Computed changes to an antibody Fv against a DUF2249 domain

A helical tryptophan, flanked by two prolines, is the landmark of this site on a DUF2249 domain-containing protein from a Gammaproteobacteria bacterium. All structures and binding effects here are computed, and only experiments could confirm them.

Target sequence: MLDEKFFDASEMEPPAPFEQALSLLAELRPGEYLRMAHRMIPWPLLEYCQQRNLEHRVQSGETAKYDILFWYKQDTDRISHLFRGEP

Starting Fv: VH: QVQLPESGPRLVKPSETLSLTCSVSGESISNSKYSWTWIRQHPGKGLEWIGNIDYSGKTYYSPSLKTRLTISIDTSKNQFYLRLNSATAADTAVYYCARARVFYNDDGEPFSYIAVWGQGTTVTVSS VL: DIVMTQSPLSLPVTPGEPASISCRSSQSLLSEYDYYVLDWYLQKPGQSPQLLIYLAIVRDSGVPDRFSGSGSGTYFTLKISRVEAEDVGVYYCMQSVEYPPTFGQGTKVEIK

This is the structural model for those sequences.
Amino acid sequence: MLDEKFFDASEMEPPAPFEQALSLLAELRPGEYLRMAHRMIPWPLLEYCQQRNLEHRVQSGETAKYDILFWYKQDTDRISHLFRGEP
Amino acid sequence: QVQLPESGPRLVKPSETLSLTCSVSGESISNSKYSWTWIRQHPGKGLEWIGNIDYSGKTYYSPSLKTRLTISIDTSKNQFYLRLNSATAADTAVYYCARARVFYNDDGEPFSYIAVWGQGTTVTVSS
Amino acid sequence: DIVMTQSPLSLPVTPGEPASISCRSSQSLLSEYDYYVLDWYLQKPGQSPQLLIYLAIVRDSGVPDRFSGSGSGTYFTLKISRVEAEDVGVYYCMQSVEYPPTFGQGTKVEIK
Repeated sequence: MLDEKFFDASEMEPPAPFEQALSLLAELRPGEYLRMAHRMIPWPLLEYCQQRNLEHRVQSGETAKYDILFWYKQDTDRISHLFRGEP
Repeated sequence: QVQLPESGPRLVKPSETLSLTCSVSGESISNSKYSWTWIRQHPGKGLEWIGNIDYSGKTYYSPSLKTRLTISIDTSKNQFYLRLNSATAADTAVYYCARARVFYNDDGEPFSYIAVWGQGTTVTVSS
Repeated sequence: DIVMTQSPLSLPVTPGEPASISCRSSQSLLSEYDYYVLDWYLQKPGQSPQLLIYLAIVRDSGVPDRFSGSGSGTYFTLKISRVEAEDVGVYYCMQSVEYPPTFGQGTKVEIK
């Protein structure tokens, strides 16, 4: 089981969602994943992941419009049970 | 390993058209994530954004150059072009082509950052 | 057009010491979303510009961690925690929150 790091950005004022998400991603380790609840798709953050060894998935959120999952590629087979349909 | 060599005449006479080509290698110019950008730098001065074009041919031009400026793209040759009409000595500069990563806001207005630059080519406008 | 003003315009530095460059904009660079559209470039002598920082705070791939960006609203800072000889050149900030993108006038960093 991967350890969840949860970050609810849906009520935060800019630029806090972007800045804090970057900090959390920089500290993320294999065996963990970040679930970010947010009102919008953070396209530049997804681009950041593509330049690193991080995978992502945008899906319908439980409490906000979106949940964005971030994890290390090596953990992909351990996270797929959390996947939902895209919004 | 994207490379963006600029080419074209290094000397242009006043009143003639300054024309440059940027040849894109290492990826397709048709990638919708990018816009293809011209920037110039006058001798001893800072950087000036000139304009850009995306894969679909949509252009944005610097207001100060707009009336003389044409930027075009040829996806079959993987090239994009700068044409600046009625050249004057004030157009003497180093010209860079570049690849910008583009994002769009809700209004459809672009924003970008420029990670890949060509090596630059000096164009002199002189009799 | 958004006016970008850098300070200082000339910055003599001693290797091993910290350095700081500021960039002020005539209006907020906050996008409609979560980020400031402010980038930093370095042009080393005789070279093309290279991206250091984008979206105010994100280091480009391969940029040493001695470089950091910060700021909000209309005031932004690039810091070099320990200057090295290879850091000399002209630093430019650029906004693209509104077109046309505009650069600051540059800060020349040189060894004193």

Binder residues carry VH or VL and are numbered sequentially along each chain, not by an antibody scheme; all other residues belong to the target. Each step is compared with the parent sequence, the best design up to that point.

Step 1. With VH phenylalanine 103 to isoleucine and VL tyrosine 35 to proline, the Fv is predicted to bind more tightly than the starting sequence. VH Ile103, in CDR-H3, keeps the ring's contacts with Trp43, Pro44 and Glu47, while VL Pro35, in CDR-L1, still meets Phe18 and Pro44. VH Arg101 and VH Tyr113 gain hydrogen bonds to Gln50 and Glu47, and VL Asp34 trades its bond to His38 for one to the Phe18 backbone. The smaller side chains may let neighbors settle differently. Both are carried forward.

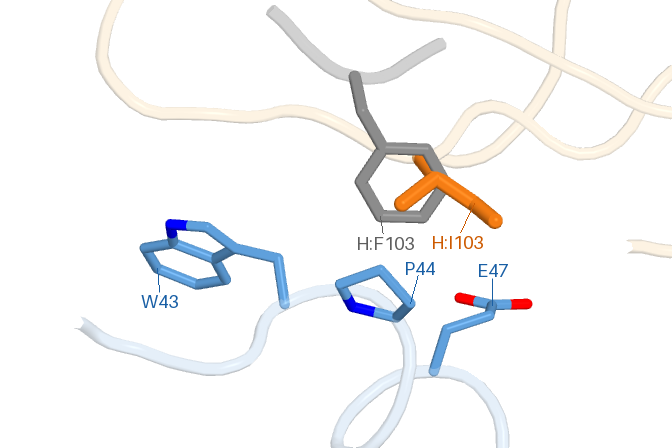
VH phenylalanine 103 to isoleucine beside Trp43, Pro44 and Glu47, with the old side chain gray, the new one orange and target residues blue. Throughout, dashed lines are the polar contacts of just the one model drawn; only those that persist from model to model count as bonds in the text.

Step 2. For binding, VL proline 35 to tyrosine with VL valine 58 to aspartate is computed to be highly detrimental. No reliable complex emerges. VL Val58, in CDR-L2, lies against Phe18 and Tyr48 in the parent, where a carboxylate would probably be poorly hydrated. Since the starting design accommodates VL Tyr35, the aspartate is the likelier cause.

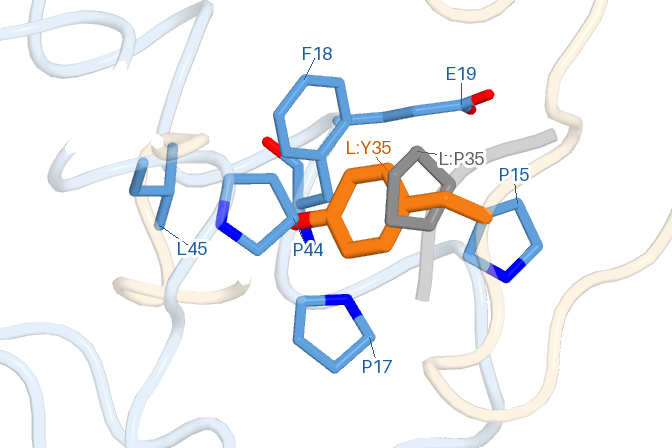
VL proline 35 to tyrosine, overlaid on the earlier design's pose near Phe18 and Pro44.

Step 3. VH isoleucine 103 to leucine plus VH aspartate 106 to glutamate makes the binder far inferior to the parent sequence in predicted binding. Both original residues touch Trp43, VH Asp106 with a hydrogen bond. Shifting a branch point and lengthening an acid may upset that fit, but the variant has no trustworthy pose to inspect.

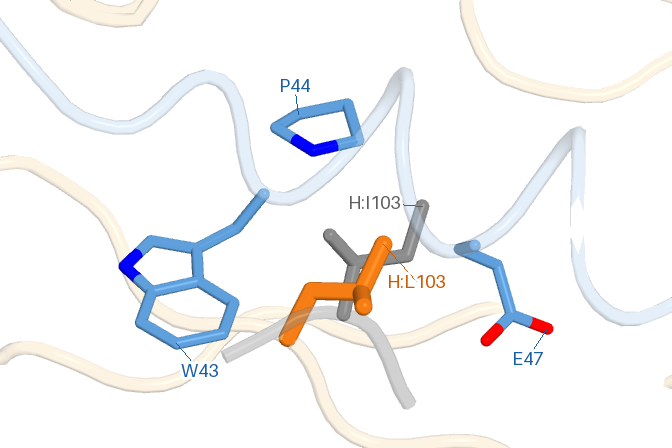
VH isoleucine 103 to leucine near Trp43, Pro44 and Glu47.

Step 4. VL tyrosine 33 to leucine and VL aspartate 34 to tyrosine together sharply reduce modelled binding. In the parent, VL Tyr33 rests on Met40, and VL Asp34 sits by Pro17 and bonds to the Phe18 backbone. A bulky ring may not fit where the small acid does, though the variant's placement is too uncertain to tell.

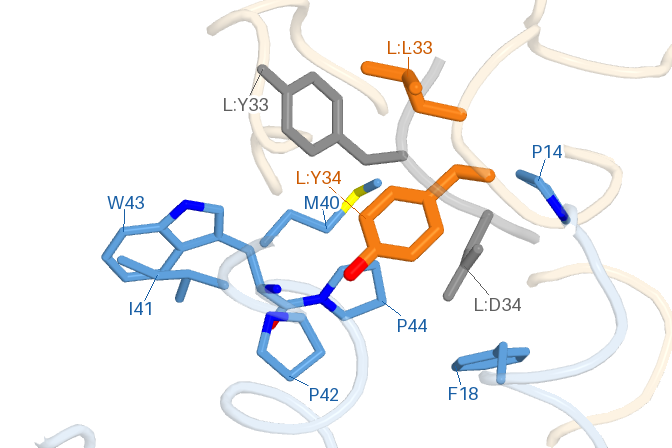
VL tyrosine 33 to leucine and VL aspartate 34 to tyrosine among Pro14, Phe18, Met40 and Pro44.

Step 5. The variant with VH phenylalanine 111 to leucine and VL leucine 55 to phenylalanine is expected to bind more tightly than the parent sequence. VH 111 only grazes Pro44 in either form. VL Phe55 meets Phe18 as the leucine does, now ring against ring, and VL Leu30 picks up Pro15. Better aromatic packing is plausible, but neither change is tested alone. Both enter the parent sequence.

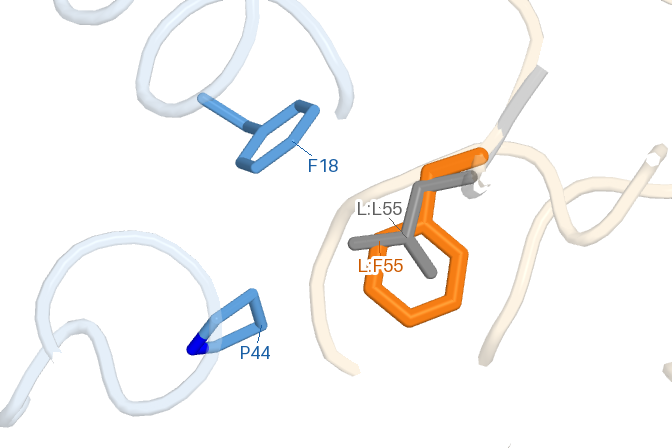
VL leucine 55 to phenylalanine beside Phe18 and Pro44.

Step 6. As far as predicted binding goes, VL proline 35 to tyrosine with VL isoleucine 57 to leucine is detrimental. VL Tyr35 adds Pro42, and VL Leu57 keeps Phe18, Glu19 and Leu22. VL Asp34 swaps its Phe18 backbone bond for a salt bridge to Arg39, while VL Leu30 loses Pro15 and VL Tyr33 loses Met40. These mixed shifts give no clear explanation.

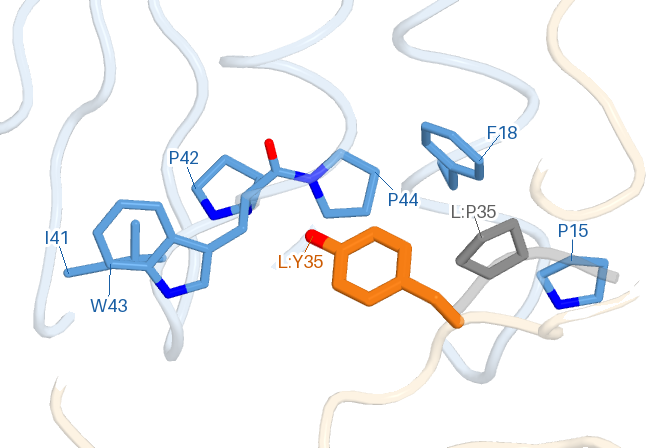
VL proline 35 to tyrosine near Phe18, Pro42 and Pro44.

Step 7. VL tyrosine 54 to lysine with VL phenylalanine 55 to leucine leaves a binder modelled as much weaker than the parent sequence, with no dependable pose. VL Tyr54, a framework residue, hydrogen-bonds to Gln51 in the parent, and a flexible, charged lysine may substitute poorly. Earlier designs dock with VL Leu55, so suspicion falls mainly on the lysine.

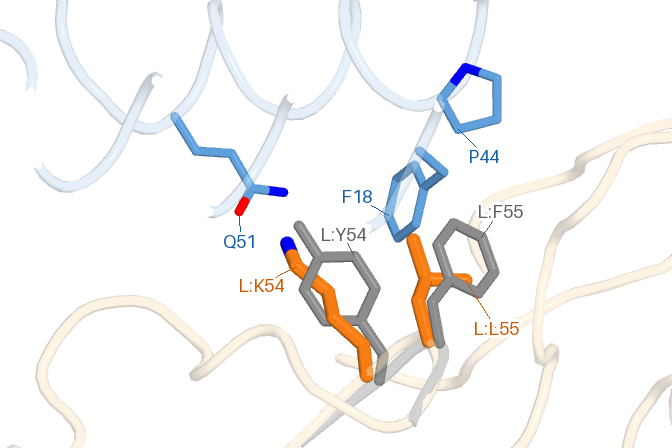
VL tyrosine 54 to lysine and VL phenylalanine 55 to leucine, overlaid on the earlier design's pose by Phe18, Pro44 and Gln51.

Step 8. VL tyrosine 33 to methionine together with VL valine 58 to alanine boosts predicted binding. VL 33 switches from Met40 to Pro44, a nonpolar ring suited to methionine's flexible chain. VL Ala58 keeps Tyr48 but gives up Phe18, and VH Ile103 loses Pro44. The gain may reflect easier fit rather than broader contact. Both changes are kept.

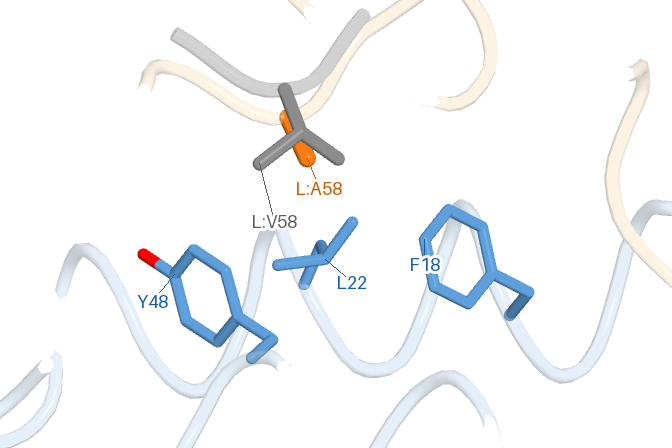
VL valine 58 to alanine near Phe18, Leu22 and Tyr48.

Step 9. Carrying VH isoleucine 103 to phenylalanine and VH aspartate 106 to glutamate, the Fv is computed to bind far less tightly than the parent sequence. VH Phe103 adds Pro44 to Trp43 and Glu47, but VH Glu106 loses the Trp43 hydrogen bond and finds no stable partner. The larger ring may disturb how the loop sits on the tryptophan.

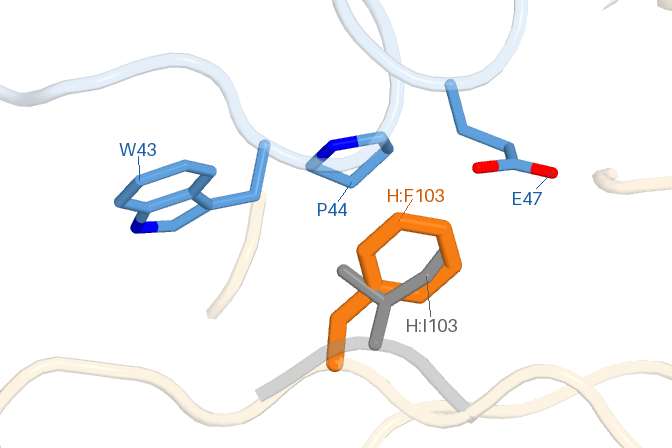
VH isoleucine 103 to phenylalanine against Trp43, Pro44 and Glu47.

Step 10. The pairing of VH leucine 111 to phenylalanine and VL tyrosine 36 to proline is strongly detrimental to expected binding. VH Phe111 now packs against Pro44 and VL Met33 reaches Met40. However, VL Pro36 only brushes Pro15, which the tyrosine covers, and VL Leu30 loses that residue too. Aromatic rings stack well on proline, so uncovering Pro15 is a plausible cost.

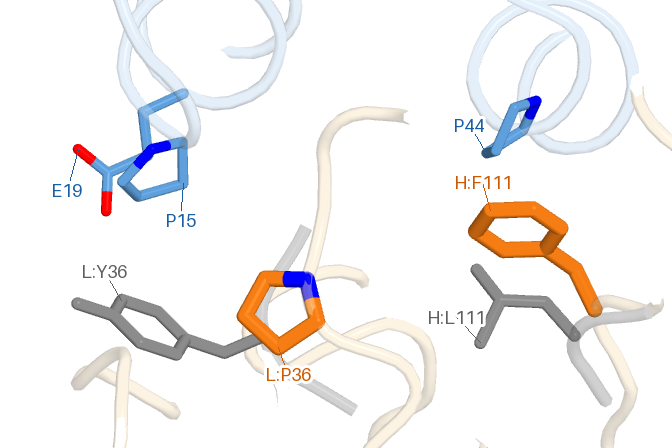
VL tyrosine 36 to proline and VH leucine 111 to phenylalanine, with Pro15, Glu19 and Pro44.

Step 11. VH aspartate 106 to glutamate and VL aspartate 34 to glutamate put the binder about on par with the parent sequence in predicted binding. VH Glu106 keeps the Trp43 bond, suggesting that it alone does not explain steps 3 and 9. VL Glu34 gives up Pro15 and Phe18, reaches Met40 and bonds to His38, apparently an even trade. Neither change is kept.

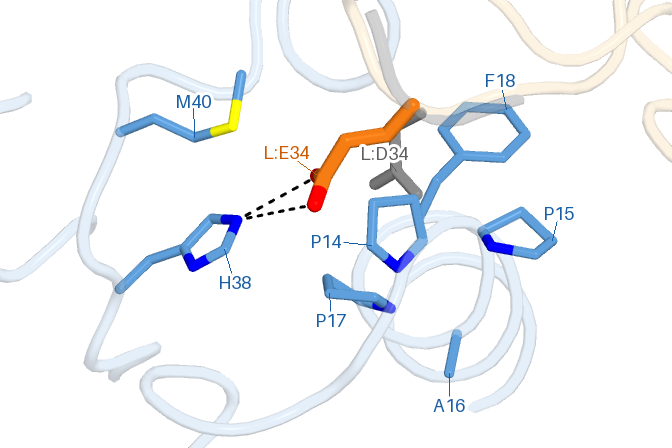
VL aspartate 34 to glutamate among Pro14, Pro17, Phe18, His38 and Met40.

Step 12. VH asparagine 105 to serine plus VL tyrosine 36 to valine reduces computed binding. VH 105 stays at the fringe of Trp43, but neighboring VH Asp106 loses its hydrogen bond there. VL Val36 still touches Pro15, presumably with less surface than a ring offers. Either could outweigh VH Ile103 regaining Pro44.

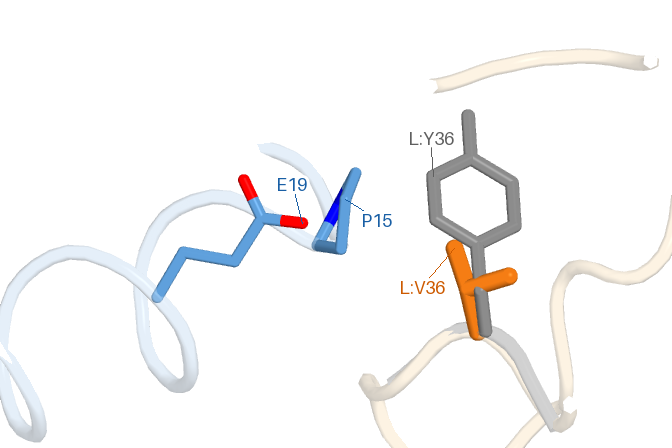
VL tyrosine 36 to valine beside Pro15 and Glu19.

Step 13. The variant with VH arginine 101 to glycine and VH tyrosine 113 to leucine is predicted to bind much less tightly than the parent sequence. Glycine removes the salt bridge to Glu47, and leucine, though still touching Glu47, cannot make the tyrosine's hydrogen bonds to it and Gln51. VH Ile103 and VH Asp106 also lose their hold on Trp43. This polar stretch of helix seems to need polar partners.

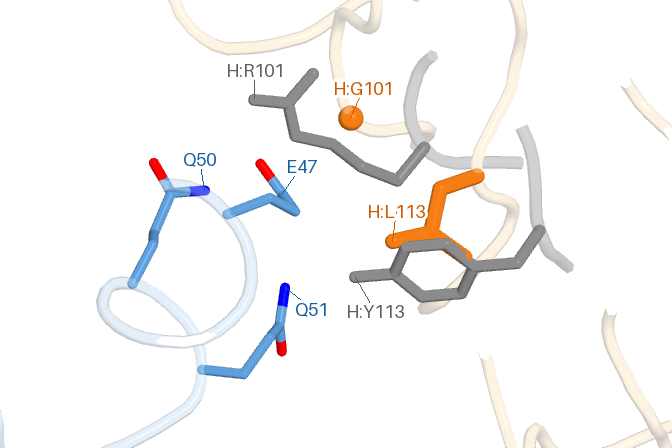
VH arginine 101 to glycine and VH tyrosine 113 to leucine facing Glu47, Gln50 and Gln51.

Step 14. In modelled binding, VH isoleucine 103 to phenylalanine with VL aspartate 34 to glycine is very unfavorable. VL Gly34 merely skims Pro14 and Pro15, losing Pro17 and the Phe18 backbone bond; glycine may also loosen the loop. VH Phe103 again adds Pro44 while VH 106 loses its Trp43 bond, as in step 9, so both changes are suspect.

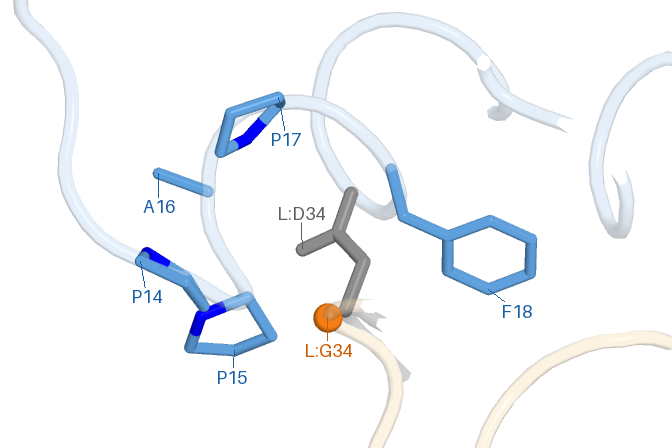
VL aspartate 34 to glycine beside Pro14, Pro15, Pro17 and Phe18.

Step 15. VL tyrosine 36 to arginine and VL tyrosine 54 to isoleucine presumably make the binder far inferior to the parent sequence, going by predicted binding. VL Arg36 keeps Pro15 and gains a salt bridge to Glu19. VL Ile54, lacking a hydroxyl, loses the Gln51 bond and most contact there, while VL Leu30 leaves Pro14 and Pro15. The new charge pair apparently cannot offset these losses.

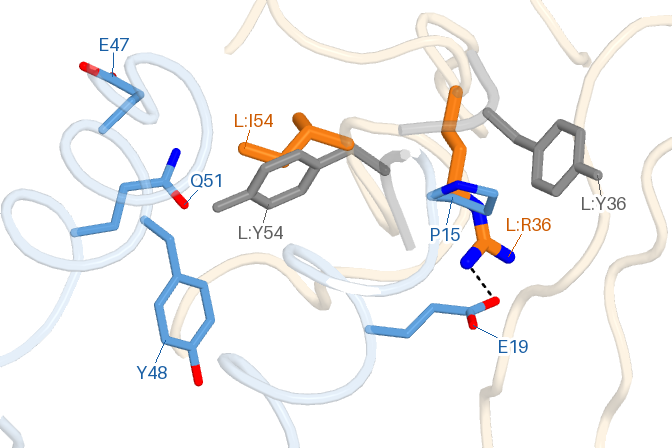
VL tyrosine 36 to arginine and VL tyrosine 54 to isoleucine, with Pro15, Glu19 and Gln51.

Step 16. Combining VL aspartate 34 to glutamate with VL proline 35 to tyrosine strengthens predicted binding. The longer acid gives up the Phe18 backbone bond, meets Met40 and forms a salt bridge with Arg39. VL Tyr35 spans Phe18, Pro42 and Pro44, although VL Phe55 leaves Phe18 and VH Asp106 loses its Trp43 bond. Neither change brings a gain with its earlier partners, so they may complement each other. Both are carried forward.

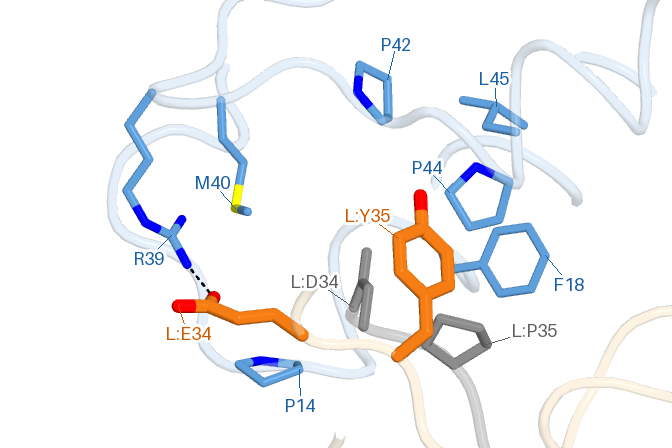
VL aspartate 34 to glutamate and VL proline 35 to tyrosine among Phe18, Arg39, Met40, Pro42 and Pro44.

Step 17. With VL leucine 30 to tyrosine and VL isoleucine 57 to asparagine, the Fv is expected to bind far less tightly than the parent sequence. No credible pose results. In the parent, VL Leu30 touches Pro14, and VL Ile57 lies across Phe18, Glu19 and Leu22. An amide probably suits that largely nonpolar patch poorly, though the bulkier tyrosine may contribute.

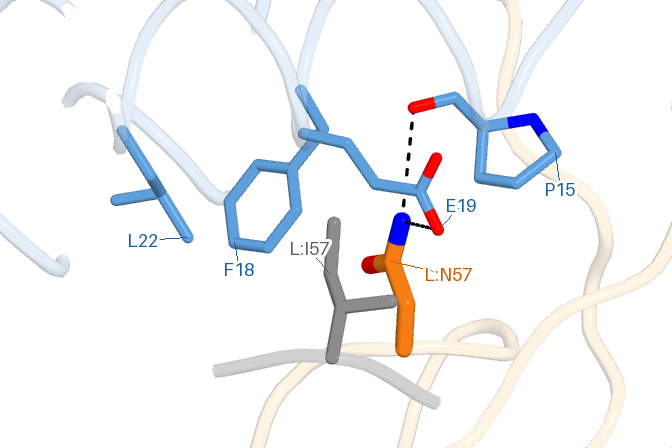
VL isoleucine 57 to asparagine near Phe18, Glu19 and Leu22.

The best design comes from step 16, with a confidently modelled interface and far better predicted binding than the start. It carries VH Ile103, VH Leu111, VL Met33, VL Glu34, VL Phe55 and VL Ala58, with VL Tyr35 restored.

Final Fv: VH: QVQLPESGPRLVKPSETLSLTCSVSGESISNSKYSWTWIRQHPGKGLEWIGNIDYSGKTYYSPSLKTRLTISIDTSKNQFYLRLNSATAADTAVYYCARARVIYNDDGEPLSYIAVWGQGTTVTVSS VL: DIVMTQSPLSLPVTPGEPASISCRSSQSLLSEMEYYVLDWYLQKPGQSPQLLIYFAIARDSGVPDRFSGSGSGTYFTLKISRVEAEDVGVYYCMQSVEYPPTFGQGTKVEIK

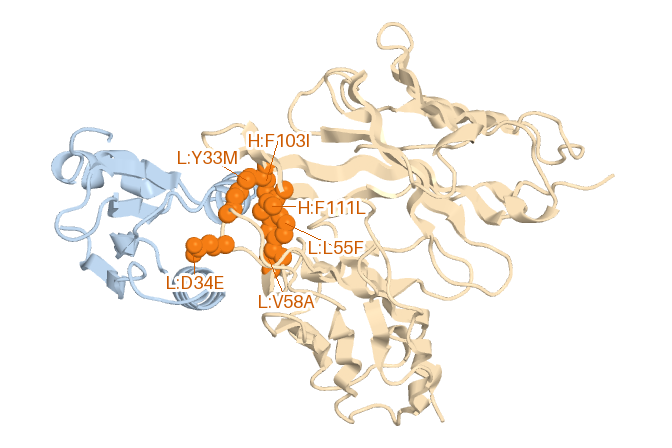
The final complex, with the target pale blue, the binder pale orange and side chains that differ from the start as orange spheres.

Because changes come in pairs, preferences at single positions remain inferences. The predictions favor a nonpolar center: isoleucine at VH 103 and methionine at VL 33 against Trp43 and Pro44, phenylalanine at VL 55, isoleucine at VL 57 on Phe18 and Leu22, and a small nonpolar residue at VL 58. They favor tyrosine at VL 36 over Pro14 and Pro15, and at VL 35 when glutamate sits beside it.

Around that center, they favor an acid at VL 34, able to reach Arg39, arginine at VH 101 for Glu47, and tyrosines at VH 113 and VL 54 that can bond to Gln51. They disfavor charged or polar side chains at VL 57 and VL 58, phenylalanine at VH 103, and stripping away the polar partners of Glu47 and Gln51. An added contact or salt bridge does not by itself signal tighter predicted binding.